# Fitting a minibinder to egg-white cystatin

The surface of egg-white cystatin covered here combines a short helical turn rich in hydrophobic side chains, neighbouring strands and loops, and several arginines. An 87-residue helical minibinder lies across it.

Target sequence: ACGLPAPYLQKPNSTAPPGFPRVLDPHDPRVRTAARFGVYRYNNSSNDLFLFRESRITRALVQVVRGLKYMIHVEISRTVCDKRGHSNLDSCDFQKKKKLQQMLRCYFEVWTIPWLHQVHVPVSRC

Starting binder: SEKILEAFLKTLLELDSEIVFDLLDELIEEAKDQPEPAGMLKKAKARFRRLVENGDPNAHNILVAQFREMIKNPKFRAFLMDYKTNQ

This is the structural model for those sequences.
């Protein structure tokens, strides 16, 4: 099982090769939107007391693979918003007290299929 | 199904031209055993390339309009619906 090429395991019913990955501007709003889905996944699994939010996107690629796969390197930082609250992350300021500050360097793969209104985050590493 | 088709057309309008070319290439590869959809896609790609190379600000709108005409063809519509749902 551990030896099979990843592309064949990822798309067993497709013969089309993936598109060539292309570099995107980290400040592109579409990149930030994709990164936010990775942030949602991180927050859902975190045991932290506070929500994290994207603070700096450092690199982004996009690849056509029956949808759009974004490959994003992003820093996420602790906010003042309680994880158990129902907060809009856009309104959550970053922690200002040094003892509460934390930043994580993350890599997310976010696969969007816009015409099916689907978003998946198959890879999340912080 | 009309909502899925409209969402696909919106995607073509919103993507950078380089990504649109990648999507068109993927569609052409998926259509390789279907001459009529493949031919329609190749013609659409060639026209889009010329418009982009000429700097035409309407290149994406023209591509979308062309796809709307292509979807009227039953073979192309069936191809596109199968592509979009076969994940």
């Amino acid at each position: 099982a551990c030896g099979l090429p990843a592309p064949y395991l990822q798309k067993p019913n497709s013969t089309a090769p993936p598109g060539f990955p292309r570099v995107l501007d980290p400040h592109d709003p579409r990149v930030r939107t994709a990164a936010r889905f990775g942030v949602y996944r991180y927050n859902n699994s975190s045991n932290d007391l506070f929500l994290f939010r994207e603070s700096r996107i450092t690199r982004a690629l996009v690849q056509v693979v029956r949808g759009l796969k974004y490959m994003i390197h992003v820093e996420i930082s602790r906010t003042v918003c309680d994880k158990r609250g129902h907060s809009n992350l856009d309104s959550c300021d970053f922690q200002k007290k040094k003892k509460l500050q934390q930043m994580l360097r993350c890599y997310f793969e976010v696969w969007t299929i816009p015409w099916l209104h689907q978003v998946h985050v198959p890879v999340s590493r912080c | 199904s009309e909502k899925i088709l409209e969402a696909f057309l919106k995607t073509l309008l919103e993507l950078d031209s380089e990504i649109v070319f990648d999507l068109l290439d993927e569609l052409i590869e998926e259509a390789k055993d279907q001459p009529e959809p493949a031919g329609m896609l190749k013609k659409a790609k060639a026209r889009f390339r010329r418009l982009v190379e000429n700097g035409d600000p309407n290149a994406h709108n023209i591509l979308v309009a062309q796809f709307r005409e292509m979807i009227k063809n039953p073979k192309f519509r069936a191809f596109l619906m199968d592509y979009k749902t076969n994940q």

At the start, the binder's first helix rests on target Pro114, Trp115 and Leu116, and the following loop meets target Arg30. Its second helix crosses target Arg22, Val64 and Arg66, while its fifth reaches target Arg66 and Trp115.

All structures and binding outcomes here are predictions from modelled interfaces, not measurements. Each variant mutates the current lead, the best binder so far, and is compared with it.

## 1. E14D and D16E

Q: What happens when E14D shortens an acid in the binder's first helix and D16E lengthens one in the following loop?

A: The variant is predicted to bind more tightly and becomes the current lead. Position 14 loses its backbone hydrogen bond to target Arg30, while Glu16 keeps the salt bridge to that arginine and stays near the like-charged target Asp28. Longer reach may suit the bridge, but the contacts show no clear reason for the gain.

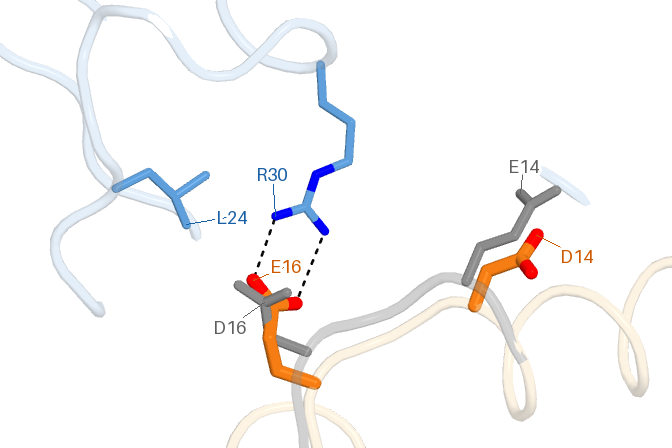
D16E and E14D near target Leu24 and Arg30, with old side chains gray, new ones orange and target residues blue. Each close-up shows one of several predicted models, with close polar atoms joined by dashes; the text follows the consensus of the predictions, so the two can differ.

## 2. I4A and L15M

Q: How does the binder fare with I4A in the first helix and L15M in the loop?

A: It underperforms badly in silico. Ile4 packs against target Leu116, whereas alanine only grazes target Trp115. Met15 keeps the contact with target Leu68 and adds one with Arg30. Lost hydrophobic packing at position 4 is a plausible cause, though neither mutation is tested alone.

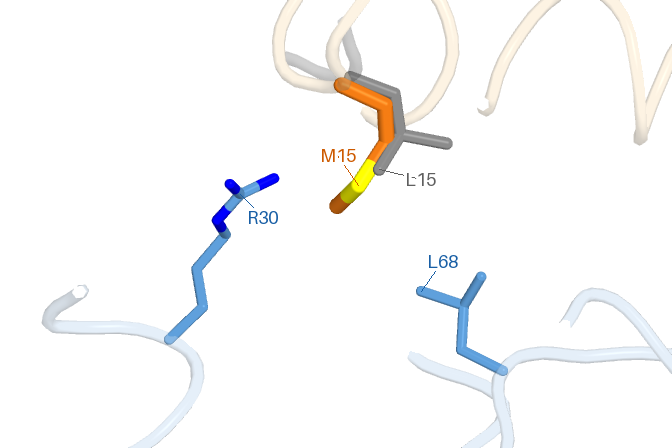
L15M beside target Arg30 and Leu68.

## 3. D22I and L23R

Q: What if D22I and L23R exchange charged and hydrophobic character in the second helix?

A: The result is a large predicted loss, with no reliable placement of the binder. In the current lead, both residues touch target Val64, and Asp22 forms a salt bridge with target Arg22. Isoleucine cannot make that bridge, and arginine would bring charge to a nonpolar contact, so either could be responsible.

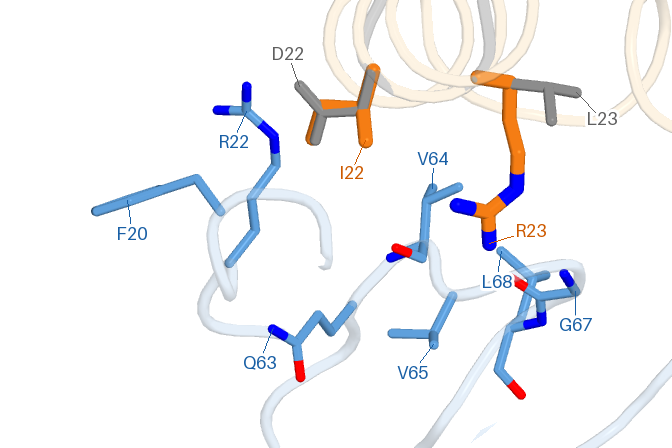
D22I and L23R laid onto the earlier pose, near target Arg22, Val64 and Leu68.

## 4. A7M and F8W

Q: Does enlarging two first-helix residues, through A7M and F8W, change the fit?

A: This variant is predicted to bind more weakly. Both positions still touch target Trp115, and Met7 also reaches target Pro114. The larger side chains may fit less comfortably, but the contacts alone do not explain the loss.

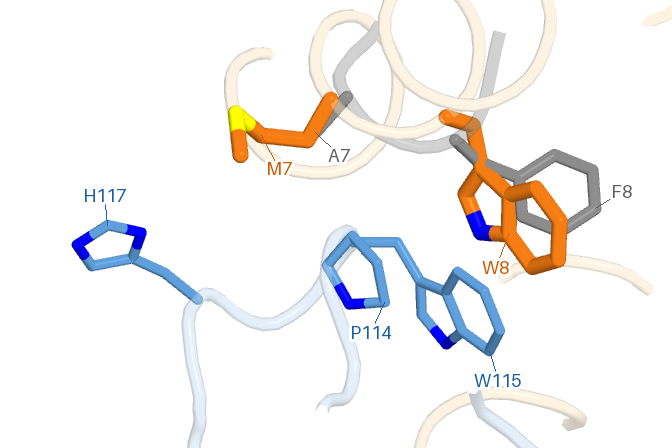
A7M and F8W beside target Pro114, Trp115 and His117.

## 5. L23R and E30N

Q: What comes of pairing L23R with E30N, farther along the second helix?

A: Predicted binding is much weaker, and the model finds no dependable pose. The binder gives up Leu23, which rests on target Val64, and Glu30, which pairs with target Arg66 and touches Ser14 and Ala16. Both variants with an uncertain pose share L23R, casting suspicion on a charge at this hydrophobic spot.

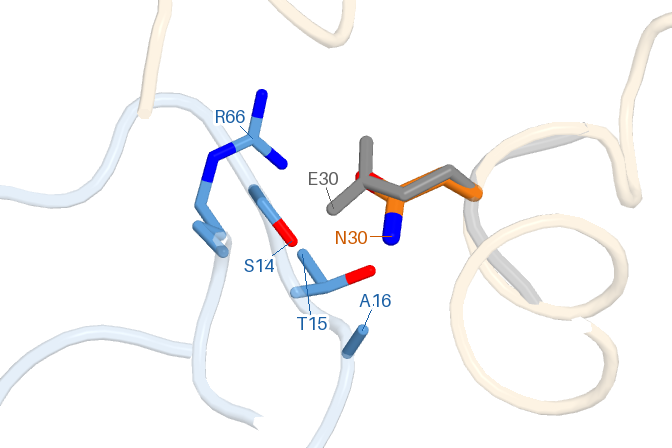
E30N laid onto the earlier pose, near target Ser14, Thr15, Ala16 and Arg66.

## 6. A7S and F8L

Q: How does the first helix respond to A7S and F8L?

A: It suffers a large predicted loss. Ser7 trades packing on target Trp115 for a hydrogen bond to the target's Pro114 backbone. Leu8 still meets Trp115, but binder Thr11 and Lys84 lose touch with it. New contacts appear elsewhere, yet they seemingly cannot make up for looser packing around the tryptophan.

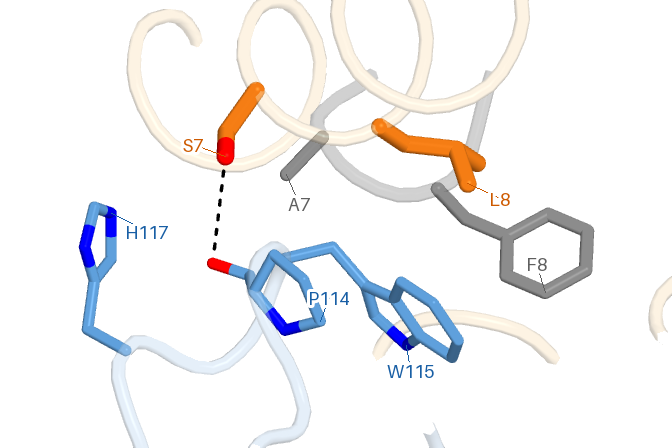
A7S and F8L beside target Pro114, Trp115 and His117.

## 7. K84L

Q: What does K84L do in the binder's fifth helix?

A: It strongly outperforms the current lead in silico and takes its place. Lys84 already lies against target Trp115; leucine keeps that packing and adds a hydrogen bond through its backbone. An uncharged, branched side chain probably suits the indole ring better and lets the main chain settle closer.

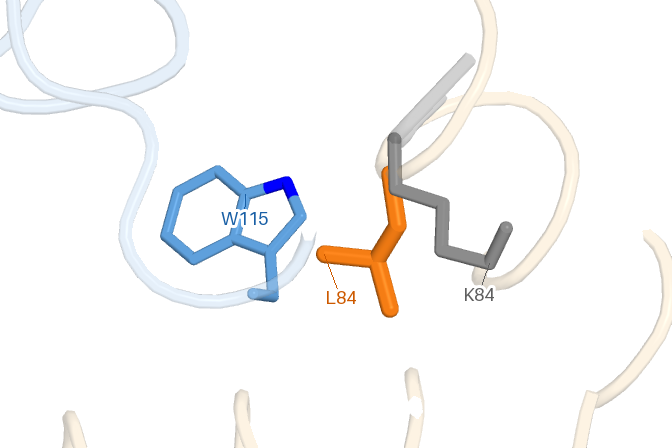
K84L beside target Trp115.

## 8. Q87Y

Q: What is the effect of Q87Y at the binder's C-terminus?

A: Predicted binding is about the same, so the current lead stays. Gln87 touches target Trp111. Tyrosine also reaches target Ile113 and Leu116 and hydrogen-bonds to Gln118. Meanwhile, binder Tyr83 gains contact with target Trp115 but loses its backbone hydrogen bond to Arg66, so the changes may cancel.

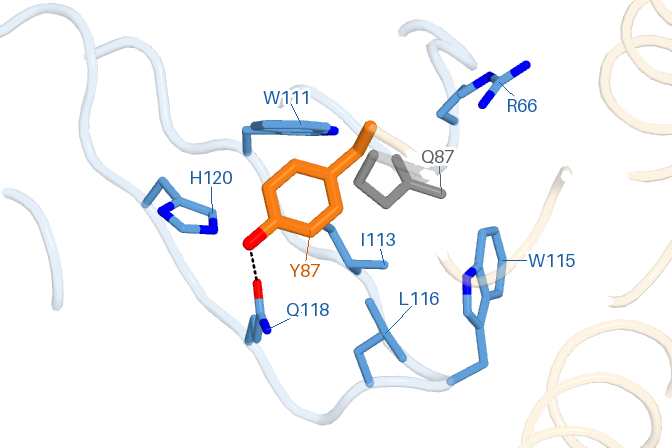
Q87Y among target residues including Trp111, Ile113, Leu116 and Gln118.

## 9. D22W

Q: How does D22W, an aromatic replacement in the second helix, compare?

A: The binder is predicted to bind far more weakly. Trp22 lies against target Arg22 and Val64, but the salt bridge is gone and the pose shifts. This single mutation suggests that the site prefers a small acid, whether for its charge, its size or both.

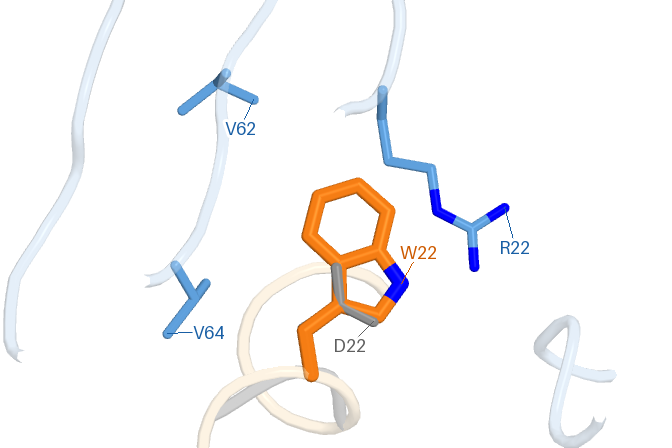
D22W near target Arg22, Val62 and Val64, with the old binder laid onto the new pose.

## 10. F8H and N86D

Q: What follows from F8H in the first helix and N86D in the tail?

A: The pair underperforms in silico. His8 keeps a ring against target Trp115, although a more polar one. Asp86 loses the backbone hydrogen bond that Asn86 makes to target Arg66 and forms no salt bridge in return. Either change could account for the decline.

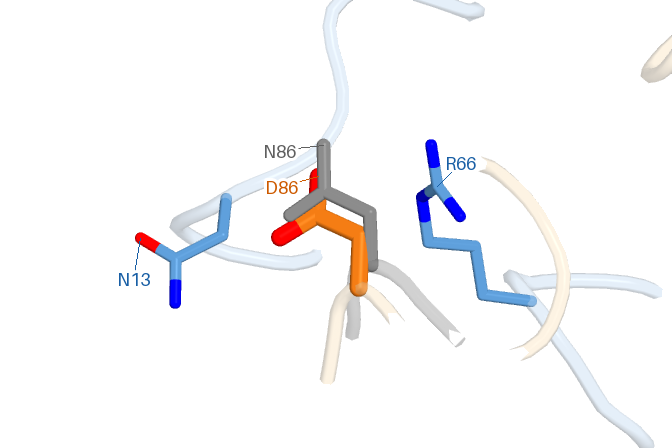
N86D near target Asn13 and Arg66.

## 11. D22Q and Y83A

Q: What happens with D22Q in the second helix and Y83A in the fifth?

A: Together they give a predicted loss. Gln22 hydrogen-bonds to the target's Phe20 backbone instead of pairing with Arg22. Ala83 loses the tyrosine's packing and backbone hydrogen bond at target Arg66, and binder Glu26 slips off target Val64 and Val65. Interactions with two arginines go at once, so their contributions cannot be separated.

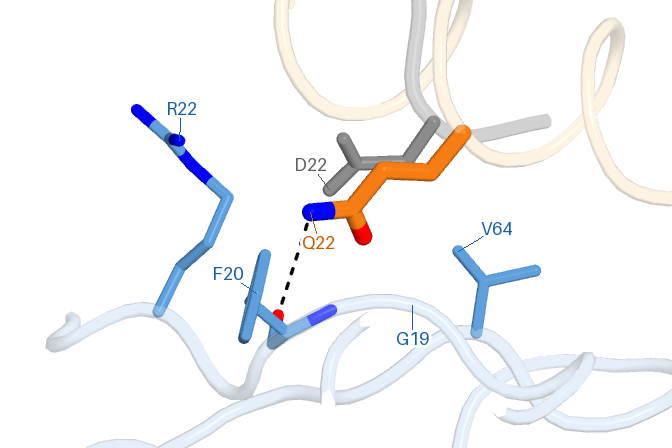
D22Q near target Gly19, Phe20, Arg22 and Val64.

## 12. L84K and Q87Y

Q: How does the C-terminal end behave with L84K and Q87Y together?

A: The variant is predicted to bind much more weakly. Lys84 touches target Trp115 without the backbone hydrogen bond, while Tyr87 contacts target Arg66, Trp111 and Ile113. Because Q87Y alone is neutral, the return to lysine is the likely cause.

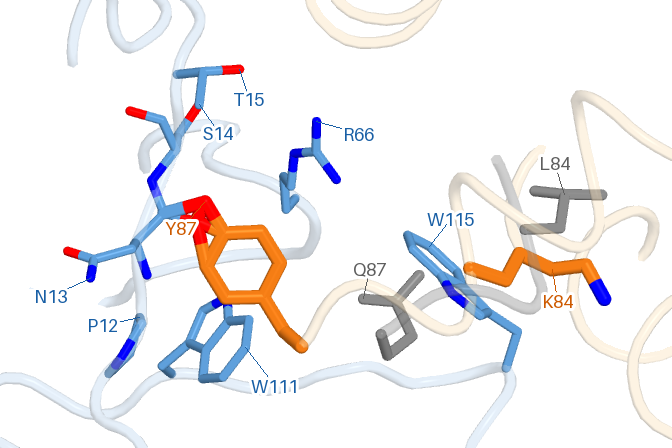
Q87Y and L84K near target residues including Arg66, Trp111 and Trp115.

## 13. L23Y and Q87N

Q: What do L23Y in the second helix and Q87N in the tail produce?

A: They underperform the current lead in silico. Tyr23 extends beyond target Val64 to Leu68, Trp115 and the Gly67 backbone, but binder Thr11 and Glu26 lose packing contacts. Asn87 no longer reaches target Trp111. The tyrosine may crowd its neighbours, though the shorter terminal residue could also matter.

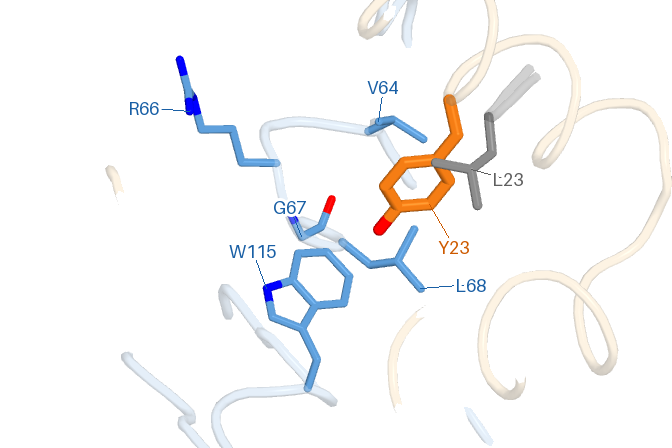
L23Y among target Val64, Arg66, Gly67, Leu68 and Trp115.

## 14. D22F and E26S

Q: What if D22F and E26S replace two acids in the second helix?

A: A large predicted loss follows. Phe22 touches target Arg22 and Val64 without a salt bridge. Glu26 spans target Ala16, Val64, Val65 and Arg66 and hydrogen-bonds to the Arg66 backbone, whereas serine only brushes Val64. Binder Leu23 and Tyr83 also lose interactions, suggesting a broader loosening.

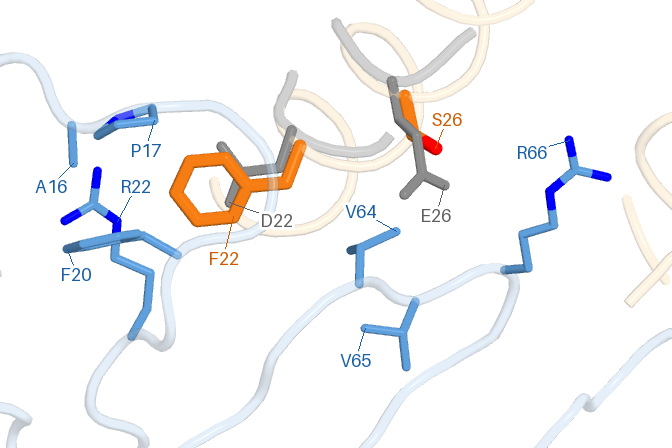
E26S and D22F near target residues including Arg22, Val64, Val65 and Arg66.

## 15. A7G and D14E

Q: How do A7G and D14E affect the first helix?

A: There is essentially no predicted change, and neither is kept. Gly7 hardly meets target Trp115, and Glu14 makes no stable target contact, where Asp14 only skims target Arg30. The alanine's packing thus appears dispensable. The result also hints that D16E matters more than E14D in the first variant.

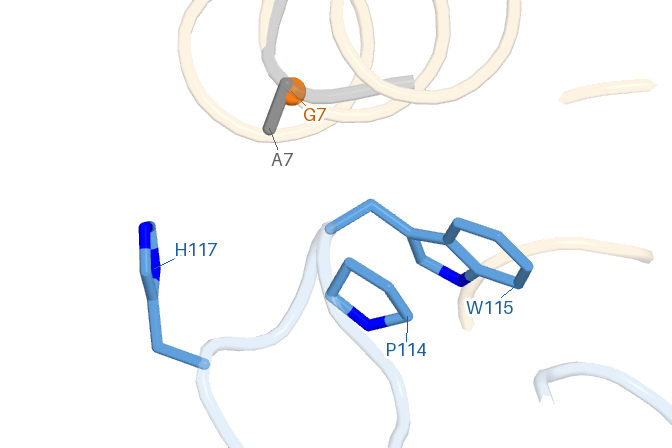
A7G near target Pro114, Trp115 and His117.

## 16. E30F and D82N

Q: What results from E30F in the second helix and D82N in the fifth?

A: The variant performs about equally in silico and is not adopted. Phe30 packs against target Arg66, giving up the salt bridge and the hydrogen bonds to target Thr15 and Ala16. Position 82 remains marginal to the interface. A ring against the arginine may compensate, or those polar contacts may contribute little.

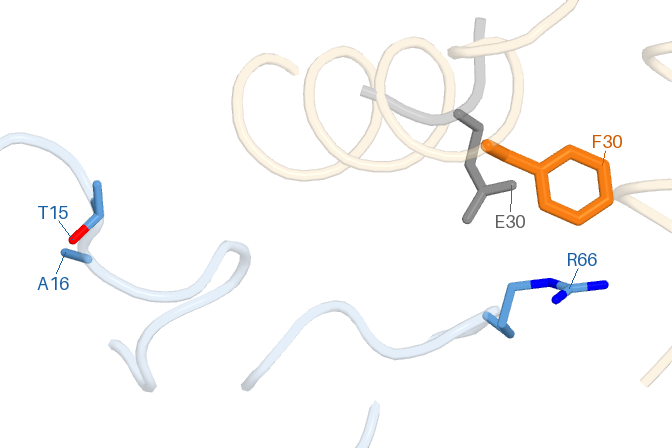
E30F near target Thr15, Ala16 and Arg66.

## 17. T11S

Q: What does T11S, which removes one methyl group from the first helix, do?

A: It is predicted to bind more weakly. Thr11 packs against target Pro114 and Trp115, while serine scarcely reaches either. With no other mutation present, that methyl group probably fills useful space between the two rings.

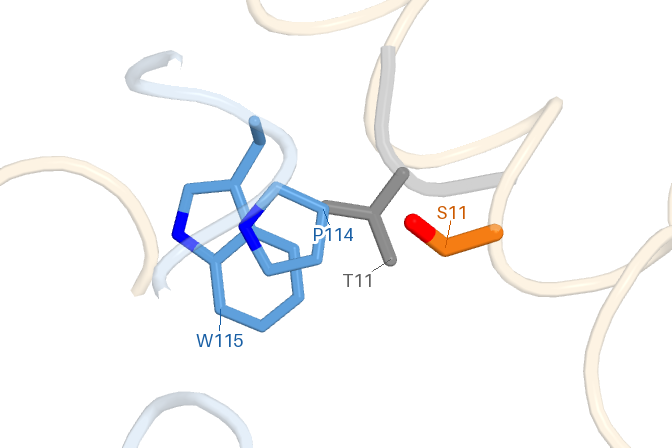
T11S beside target Pro114 and Trp115.

## The resulting binder

The best design is variant 7, carrying E14D, D16E and K84L. It is predicted to bind far more tightly than the start, with a confidently modelled interface.

Final binder: SEKILEAFLKTLLDLESEIVFDLLDELIEEAKDQPEPAGMLKKAKARFRRLVENGDPNAHNILVAQFREMIKNPKFRAFLMDYLTNQ

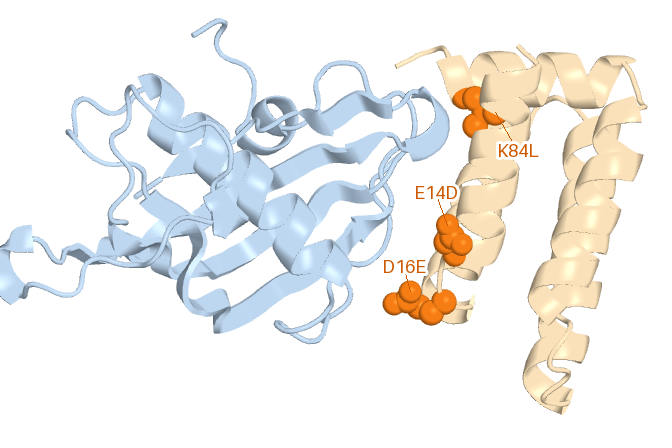
The final complex, with the target pale blue, the binder pale orange and side chains that differ from the start as orange spheres.

## What this target wants

The predictions favor close, largely nonpolar packing around target Trp115. Single mutations support leucine over lysine at binder position 84 and threonine over serine at 11. Paired mutations suggest keeping Ile4 and Phe8.

Along the second helix, they favor binder Asp22 opposite target Arg22, Leu23 against target Val64, and Glu26 reaching the target's Arg66 backbone. Binder Tyr83 and Asn86 also hold target Arg66, and Glu16 pairs with target Arg30. Of these, only position 22 is tested alone.

Binder positions 7, 14, 30, 82 and 87 each tolerate some change. The modelled outcomes argue against aromatic bulk at 22, arginine at 23 and trimming the side chains at 4, 11 or 26. Extra contacts alone bring no dependable predicted gain.